Student: The target is the protein component of ribonuclease P from a Bacteroidales bacterium. The site spans a helix, neighboring strands and a lysine-rich loop.

Target sequence: MEQLRYTFPKEEKLCGELRIAELFRQGSAQIAYPLRACWRLIPLDSDSSDASPVFIKVMMSAPKKKLHRANKRNRAKRLMREAYRLQKHALWQQVSSMKSENGEAMQMQLAIVWLADEVLPYAKVYERMGRLLEKIQAQLS

Starting 78-residue minibinder: DLEQYRSQVKALDVIIDQLEREEKSVMAALDRAKESGKVPESVILETEAGLNRISLSIFAALAEQQILENKIDELEAQ

Predicted starting complex, target first:
């Protein structure tokens, strides 16, 4: 099935302390207030037998340092996930077309972190997520 | 050493705070430069590269802090 998916399923979530630490050490950065991103490209697992490869794995973070209340952190993360899942497709398609020097398919690891000390309106988050993803796409070209 | 790990986490908090203030200052300067229309593109690009480098330093500090916090969690679970 090759229709656009607007969901954010578990297999698209970036997990693993070592993987995330390596991403933060070796990645490239972008910013569109209230969002900061770190990203890198790695070879897609060649042993995958899945019919639907996962081209982007993403994690969303809202630090306690910025938002002291858990309900506010959860709301910020929900806003980021909503904005991302609705706007991810151009970046997803771009990554799906990329190959390493050895012809290997690539996967993007992406972390998006909340910068503001308050929760902002969804419209603002949506618009800035769009800008953030466009900036990342420009870095890939 | 639990107390030493906690001290290192707090030291990283100070560093992250300083880098985030610098990041915010550079973002504001970049916005003003772009809005003026009078700053050469080479200066804009150089400033954007500097901003991205600050953001990467913040991510590196966060990664180190997470490693320390995991060690603290392991020791507290003993």
């Amino acid at each position: 099935m090759e229709q656009l998916r607007y969901t954010f399923p578990k297999e698209e979530k970036l997990c693993g302390e070592l993987r995330i630490a390596e991403l933060f050490r070796q990645g490239s950065a972008q910013i569109a207030y209230p969002l900061r991103a770190c990203w890198r490209l790695i070879p897609l697992d060649s042993d995958s037998s899945d019919a639907s490869p996962v081209f982007i794995k993403v994690m969303m973070s809202a630090p306690k340092k910025k938002l002291h209340r858990a309900n506010k952190r959860n709301r910020a993360k929900r806003l980021m996930r909503e904005a991302y899942r609705l706007q991810k497709h151009a970046l997803w398609q771009q990554v799906s077309s990329m190959k390493s020097e050895n012809g290997e398919a690539m996967q993007m690891q992406l972390a998006i972190v909340w910068l503001a000390d308050e929760v902002l309106p969804y419209a603002k988050v949506y618009e800035r997520m769009g800008r953030l993803l466009e900036k990342i796409q420009a870095q890939l070209s | 050493d639990l107390e030493q790990y906690r001290s290192q986490v707090k030291a990283l908090d100070v560093i992250i705070d300083q880098l985030e203030r610098e990041e915010k200052s550079v973002m504001a300067a970049l916005d003003r430069a772009k809005e003026s229309g009078k700053v050469p593109e080479s200066v804009i690009l150089e400033t954007e590269a500097g901003l991205n480098r600050i953001s990467l330093s913040i991510f590196a500090a966060l990664a180190e802090q997470q490693i320390l916090e995991n060690k603290i969690d392991e020791l507290e679970a003993q």

How are mutants judged?

Tutor: Every structure and outcome here is computed, so the verdicts reflect predicted interfaces and no measured affinity. Each binder mutant is compared with the incumbent, the best design so far.

Student: What about F59Y+L62M, in the binder's second helix? Phe59 nestles among target Phe24, Arg36, Ala37, Cys38 and Val113, and Leu62 also touches that Phe24.

Tutor: It is inferior by the score, with no reliable placement on the target. Tyrosine's hydroxyl may be awkward to bury there, though Met62 could also be responsible.

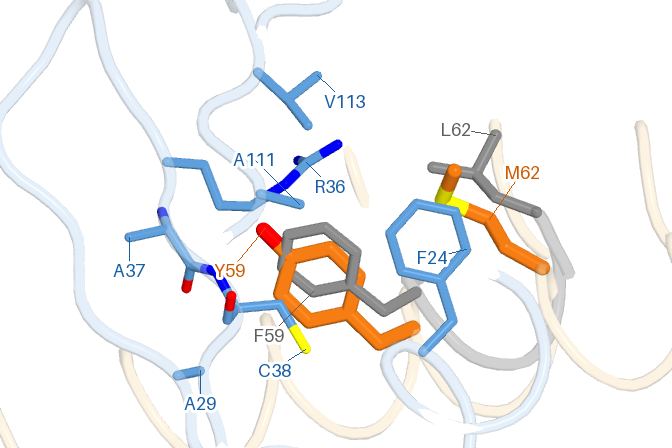
F59Y+L62M near target Phe24, Arg36 and Val113, with old side chains gray, new ones orange and target residues blue. These views use one predicted model apiece and draw its polar contacts as dashes; some don't hold up in repeat predictions, and the text doesn't count them.

Student: And E20L+S55Y+L56M? Glu20, in the first helix, forms salt bridges with target Arg36 and Lys66. Ser55 touches that arginine, and Leu56 grazes target Phe24 and Gly27 through Ala29.

Tutor: A predicted loss, without a dependable pose. Leucine cannot form salt bridges, and Tyr55 may crowd the strand opposite.

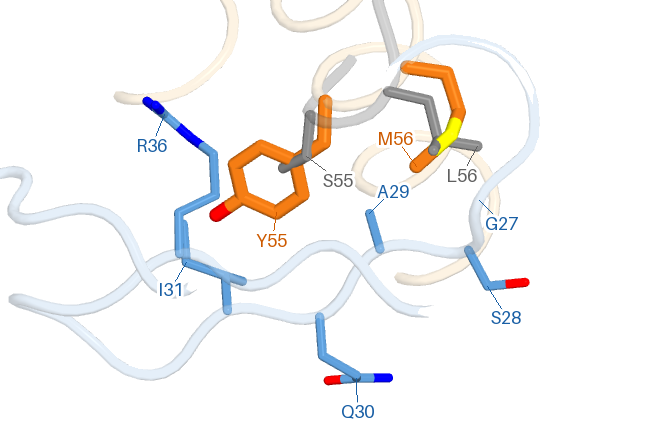
L56M+S55Y laid onto the earlier pose, near target Gly27, Ala29, Ile31 and Arg36.

Student: In D1S+E23W, Asp1 has no steady partner, while Glu23 lies against target Ile31 and pairs with target Arg36. What happens?

Tutor: The calculation favors it, making it the incumbent. Trp23 keeps the isoleucine contact without the salt bridge. Leu56 now meets target Gly27, while Glu20 loses target Lys66 and Met27 loses target Ile31. The indole may cover the isoleucine well, but these contacts do not clearly explain the gain.

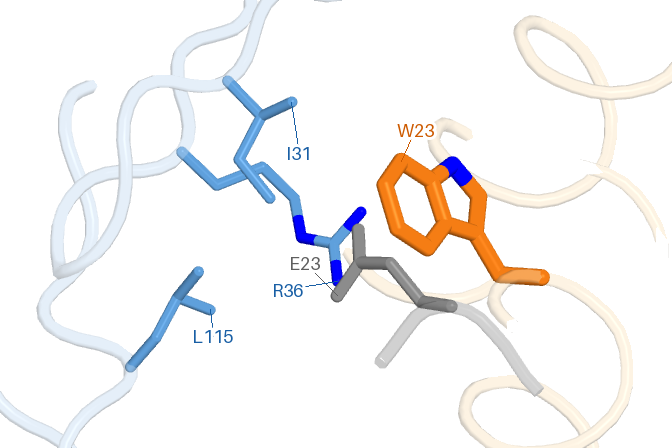
E23W beside target Ile31, Arg36 and Leu115.

Student: How does I16N+L56Y+L62F fare? The old residues rest on target Lys65, Gly27 and Pro63, respectively.

Tutor: It is far inferior by the score and has no trustworthy pose. Two aromatic rings may overfill spaces that accommodate leucine, while asparagine gives up nonpolar surface.

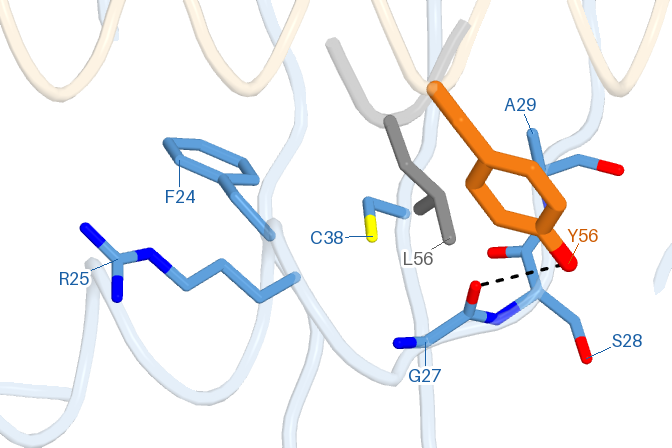
L56Y near target Phe24, Gly27 and Ala29.

Student: Q8E+W23E+E64Q replaces the tryptophan on target Ile31, plus two residues without steady contacts. What follows?

Tutor: A predicted gain, and all three are carried forward with Ser1. Glu23 touches the isoleucine and again pairs with target Arg36. Glu20 recovers target Lys66, Ile58 meets target Arg36, and Glu69 meets target Lys64. Restored charge pairing may help, but both directions of the swap at 23 accompany gains, so its own effect is unresolved.

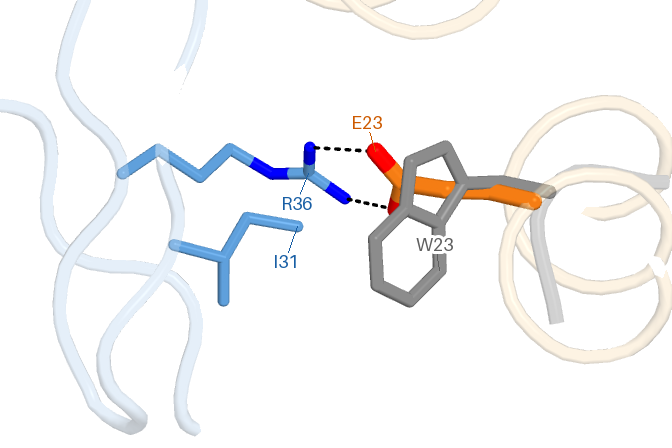
W23E beside target Ile31 and Arg36.

Student: What of A60Q+A63F+N70D? Ala60 grazes target Phe24, Ala63 rests on it, and Asn70 currently has no steady partner.

Tutor: It is far superior by the score and becomes the incumbent. Phe63 spreads across Glu17, Ile20, Ala21 and Phe24 on the target helix. Gln60 lies against that Phe24 and hydrogen-bonds to its backbone. Asp70 stays unengaged, and Glu23 loses target Ile31. The larger side chains probably fill space the alanines leave empty, though no single mutation can take the credit.

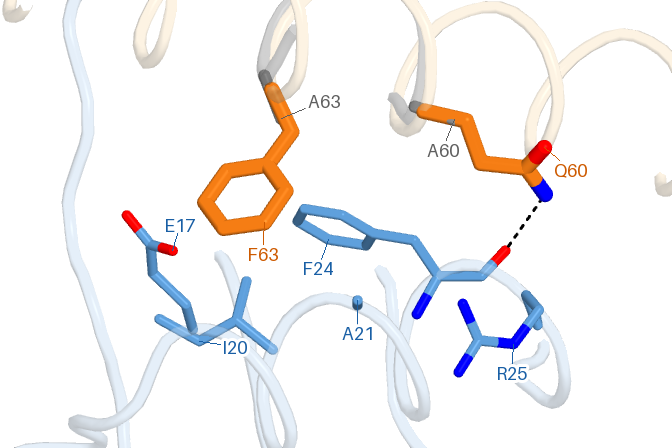
A63F+A60Q against target Glu17, Ile20, Ala21 and Phe24.

Student: And E23D+F59I+Q66E? Glu23 pairs with target Arg36, Phe59 sits between the target's helix and strands, and Gln66 skims target Ser61.

Tutor: A large predicted loss. Ile59 no longer reaches target Ala37 or Cys38. Asp23 keeps the salt bridge, but Glu20 loses its own to that arginine. Glu66 touches target Pro63 and hydrogen-bonds to the backbone of target Lys64. Such additions apparently cannot compensate, perhaps because branched isoleucine fills the space less well than a flat ring.

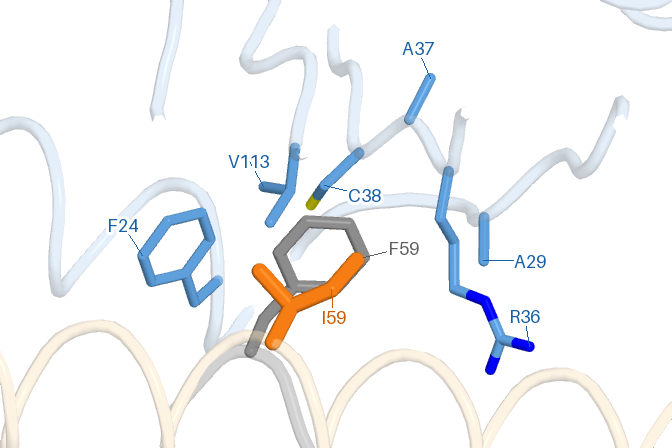
F59I among target Phe24, Arg36, Cys38 and Val113.

Student: M27Y+F63L+I67K changes Met27 on target Ile31, Phe63 on the target helix and Ile67 on target Glu17. Does it help?

Tutor: By the model, it is less likely to bind. Tyr27 leaves the isoleucine and only brushes target Lys135. Leu63 loses target Glu17, which Lys67 touches without forming a salt bridge. Thinner packing in two places is a plausible cause.

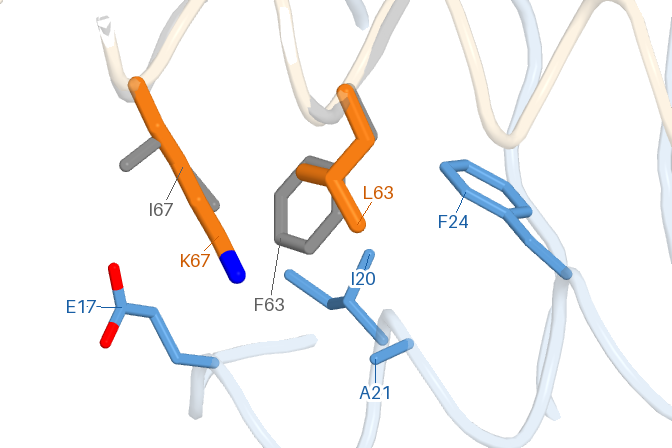
F63L+I67K near target Glu17, Ile20 and Phe24.

Student: What about I16V+F59N+Q60M? Ile16 touches target Lys65, while Phe59 and Gln60 both engage target Phe24.

Tutor: The calculation strongly disfavors it. Val16 keeps its contact, but Asn59 retains only target Phe24 and Arg36. Met60 lies on target Ala21, Phe24 and Arg25 without the backbone hydrogen bond, and Glu20 loses target Arg36. A small polar amide probably suits the largely nonpolar hollow around position 59 poorly.

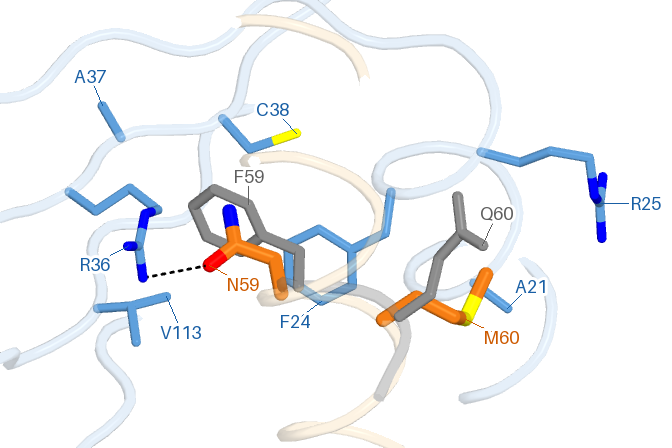
F59N+Q60M near target Phe24, Arg25, Arg36 and Val113.

Student: In E23Y+F63M+Q66E, the old residues respectively pair with target Arg36, cover the target helix and skim target Ser61. The result?

Tutor: Inferior by the score. Tyr23 trades the salt bridge for contact with target Ile31, Met63 misses target Glu17, and Glu66 bonds to the backbone of target Lys64. Glu20, Met27 and Ile58 each lose a partner, so the cost may be spread across the interface.

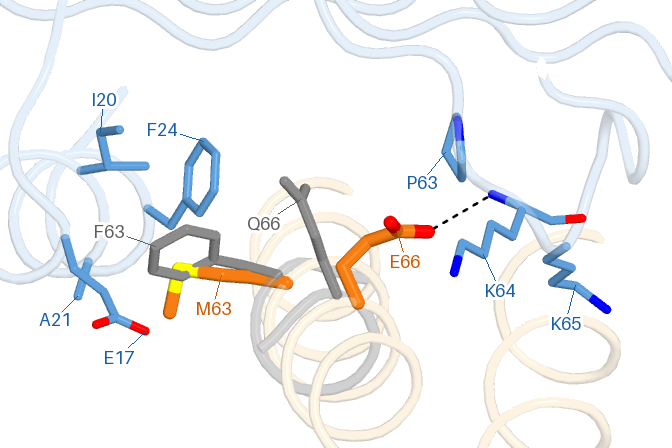
F63M+Q66E near target Glu17, Phe24 and Lys64.

Student: And A11S+I15T, where neither first-helix residue steadily touches the target?

Tutor: The score is essentially unchanged, and the incumbent stays. The new hydroxyls find no steady partner either, which probably explains the indifference.

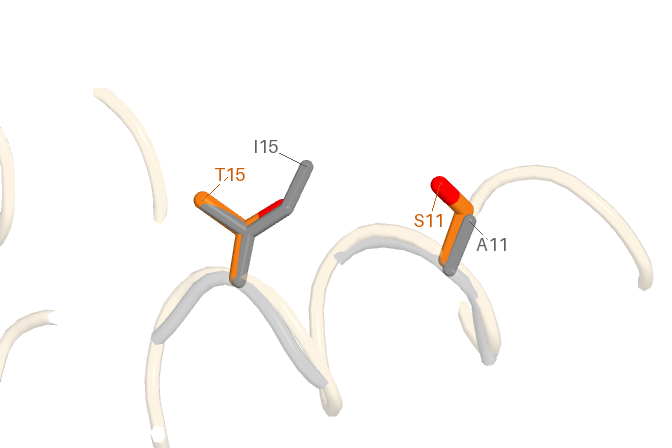
A11S+I15T, with no target residue close enough to draw.

Student: E23R+F63M replaces a partner of target Arg36 and the ring on the target helix. How does it compare?

Tutor: It is much less likely to bind, by the model, and no reliable pose emerges. Arg23 would put positive charge beside the target's arginine. Since the earlier Met63 mutant suffers less, repulsion is a reasonable suspect.

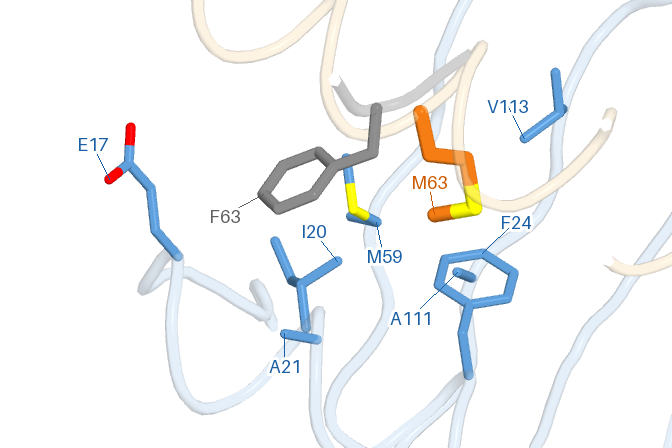
F63M near target Glu17, Ile20, Ala21 and Phe24.

Student: What about E20W+F63H+E69G? Glu20 bridges target Arg36 and Lys66, Phe63 covers the target helix, and Glu69 touches target Lys64.

Tutor: This mutant is disfavored by the calculation. Trp20 rests on target Lys66, with both salt bridges gone. His63 hydrogen-bonds to target Glu17 but loses target Ala21. Gln66, Asp70 and the Gly69 backbone all engage target Lys64, yet these polar contacts seemingly do not repay the lost charge pairing and packing.

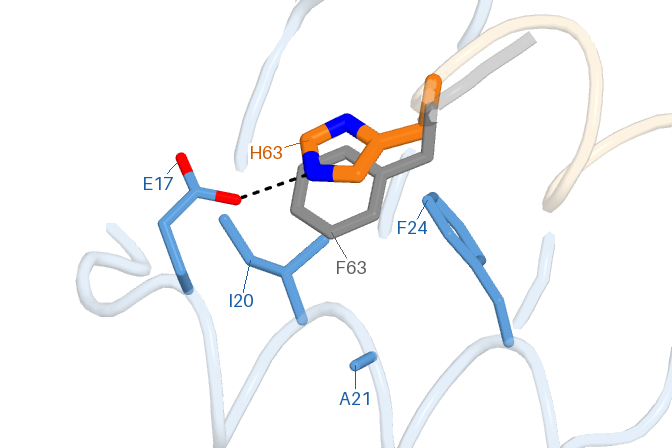
F63H beside target Glu17, Ile20, Ala21 and Phe24.

Student: And E20K+E23L+S55M? Both glutamates pair with target Arg36, Glu20 also with target Lys66, and Ser55 brushes target Ala29 and Arg36.

Tutor: The predicted loss is large, with no credible placement. Removing both acids and adding a lysine likely turns attraction to this basic patch into repulsion.

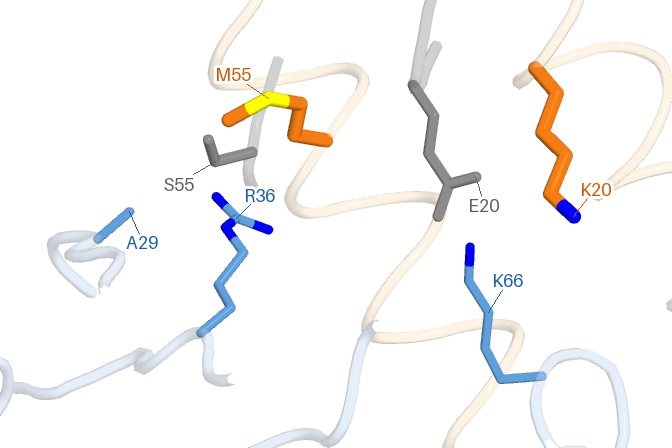
S55M+E20K near target Ala29, Arg36 and Lys66.

Student: E20D+N52E+I58F shortens that doubly paired Glu20. Asn52 hydrogen-bonds to the backbone of target Gly27 and Ala29, and Ile58 leans on target Arg36. What happens?

Tutor: It comes out far inferior by the score. Asp20 keeps target Arg36 but loses Lys66. Glu52 touches target Ser28 and Ala29, bonding only to the latter, and Phe58 adds target Leu115. Aspartate may be too short to serve both partners, and glutamate lacks asparagine's hydrogen-bond donor.

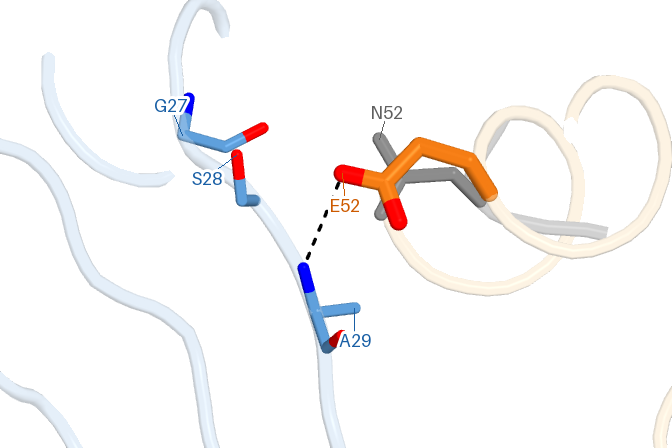
N52E beside target Gly27, Ser28 and Ala29.

Student: How about E23V+F63L+I67H? Glu23 pairs with target Arg36, while Phe63 and Ile67 share target Glu17.

Tutor: Strongly disfavored by the calculation. Val23 hardly reaches the target, and Leu63 holds only target Ala21 and Phe24. His67 gains a hydrogen bond to target Glu17, but the missing salt bridge and reduced helix coverage probably outweigh it.

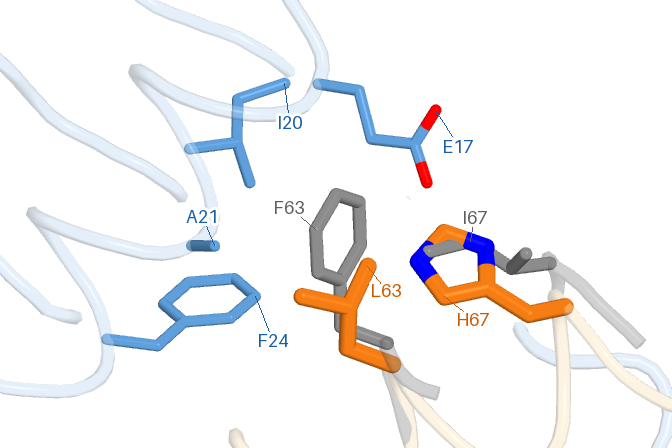
F63L+I67H near target Glu17, Ile20 and Phe24.

Student: K10E+A49V+R53S removes two positive charges, and none of the three residues has a steady target contact. Does that matter?

Tutor: It is about level by the score, so the mutations are not kept. The replacements also stay unengaged, suggesting that a more negative binder gains little unless the charge meets a partner.

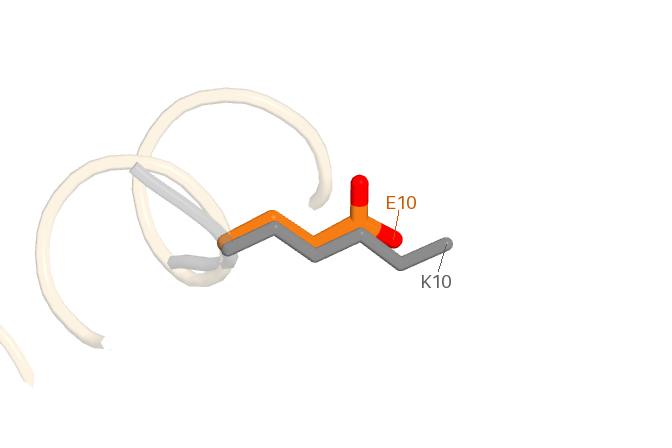
K10E, with no target residue close enough to draw.

Student: And I16N+E20M+L56Y? Ile16 touches target Lys65, Glu20 bridges target Arg36 and Lys66, and Leu56 rests on target Gly27.

Tutor: A large predicted loss, with no dependable pose. Methionine cannot replace the acid's charge. Asn16 and Tyr56 also occur together in an earlier large loss, so either may contribute.

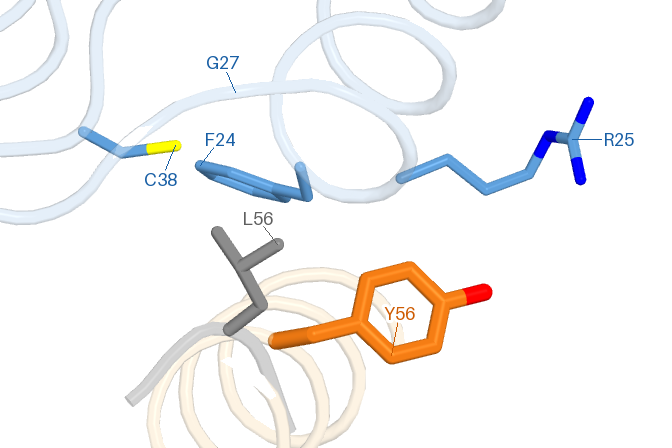
L56Y near target Phe24, Arg25, Gly27 and Cys38.

Student: Which design is best overall?

Tutor: The incumbent carrying D1S+Q8E+A60Q+A63F+E64Q+N70D. It is far superior to the start by the score, and its interface is predicted with confidence.

Its sequence: SLEQYRSEVKALDVIIDQLEREEKSVMAALDRAKESGKVPESVILETEAGLNRISLSIFQALFQQQILEDKIDELEAQ

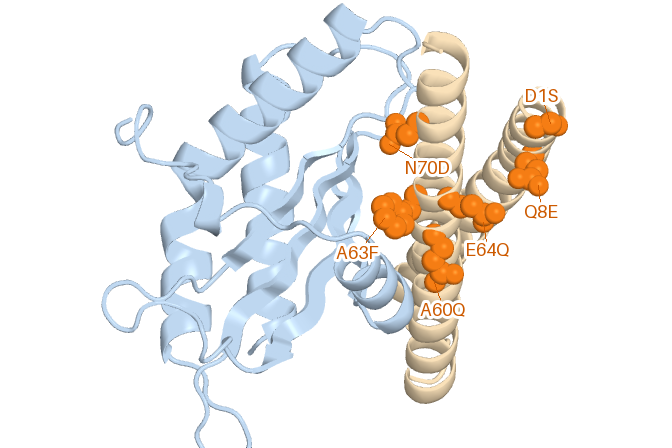
The whole final complex, with the target pale blue, the binder pale orange and side chains that differ from the start as orange spheres.

Student: So what does this target want from a binder?

Tutor: The predictions favor an aromatic center: Phe59 between target Phe24 and the strands, and Phe63 across the target helix. Beside them, the amides of Asn52 and Gln60 hydrogen-bond to the target's backbone, while Ile16, Met27, Leu56, Ile58, Leu62 and Ile67 supply nonpolar packing.

They also favor acids placed opposite basic residues: Glu20 for target Arg36 and Lys66, and Glu23 for that same arginine, although tryptophan at 23 appears in one gain. Asp13 and Asp17 pair with target Lys65, and Asp73 with target Lys64, but no mutant tests them.

The calculation disfavors mutants that replace either phenylalanine, put positive charge at 20 or 23, shorten or neutralize Glu20, or add bulk at 55 and 56. Changes confined to residues without contacts do little. Because the mutations come in groups, each single-position preference remains an inference.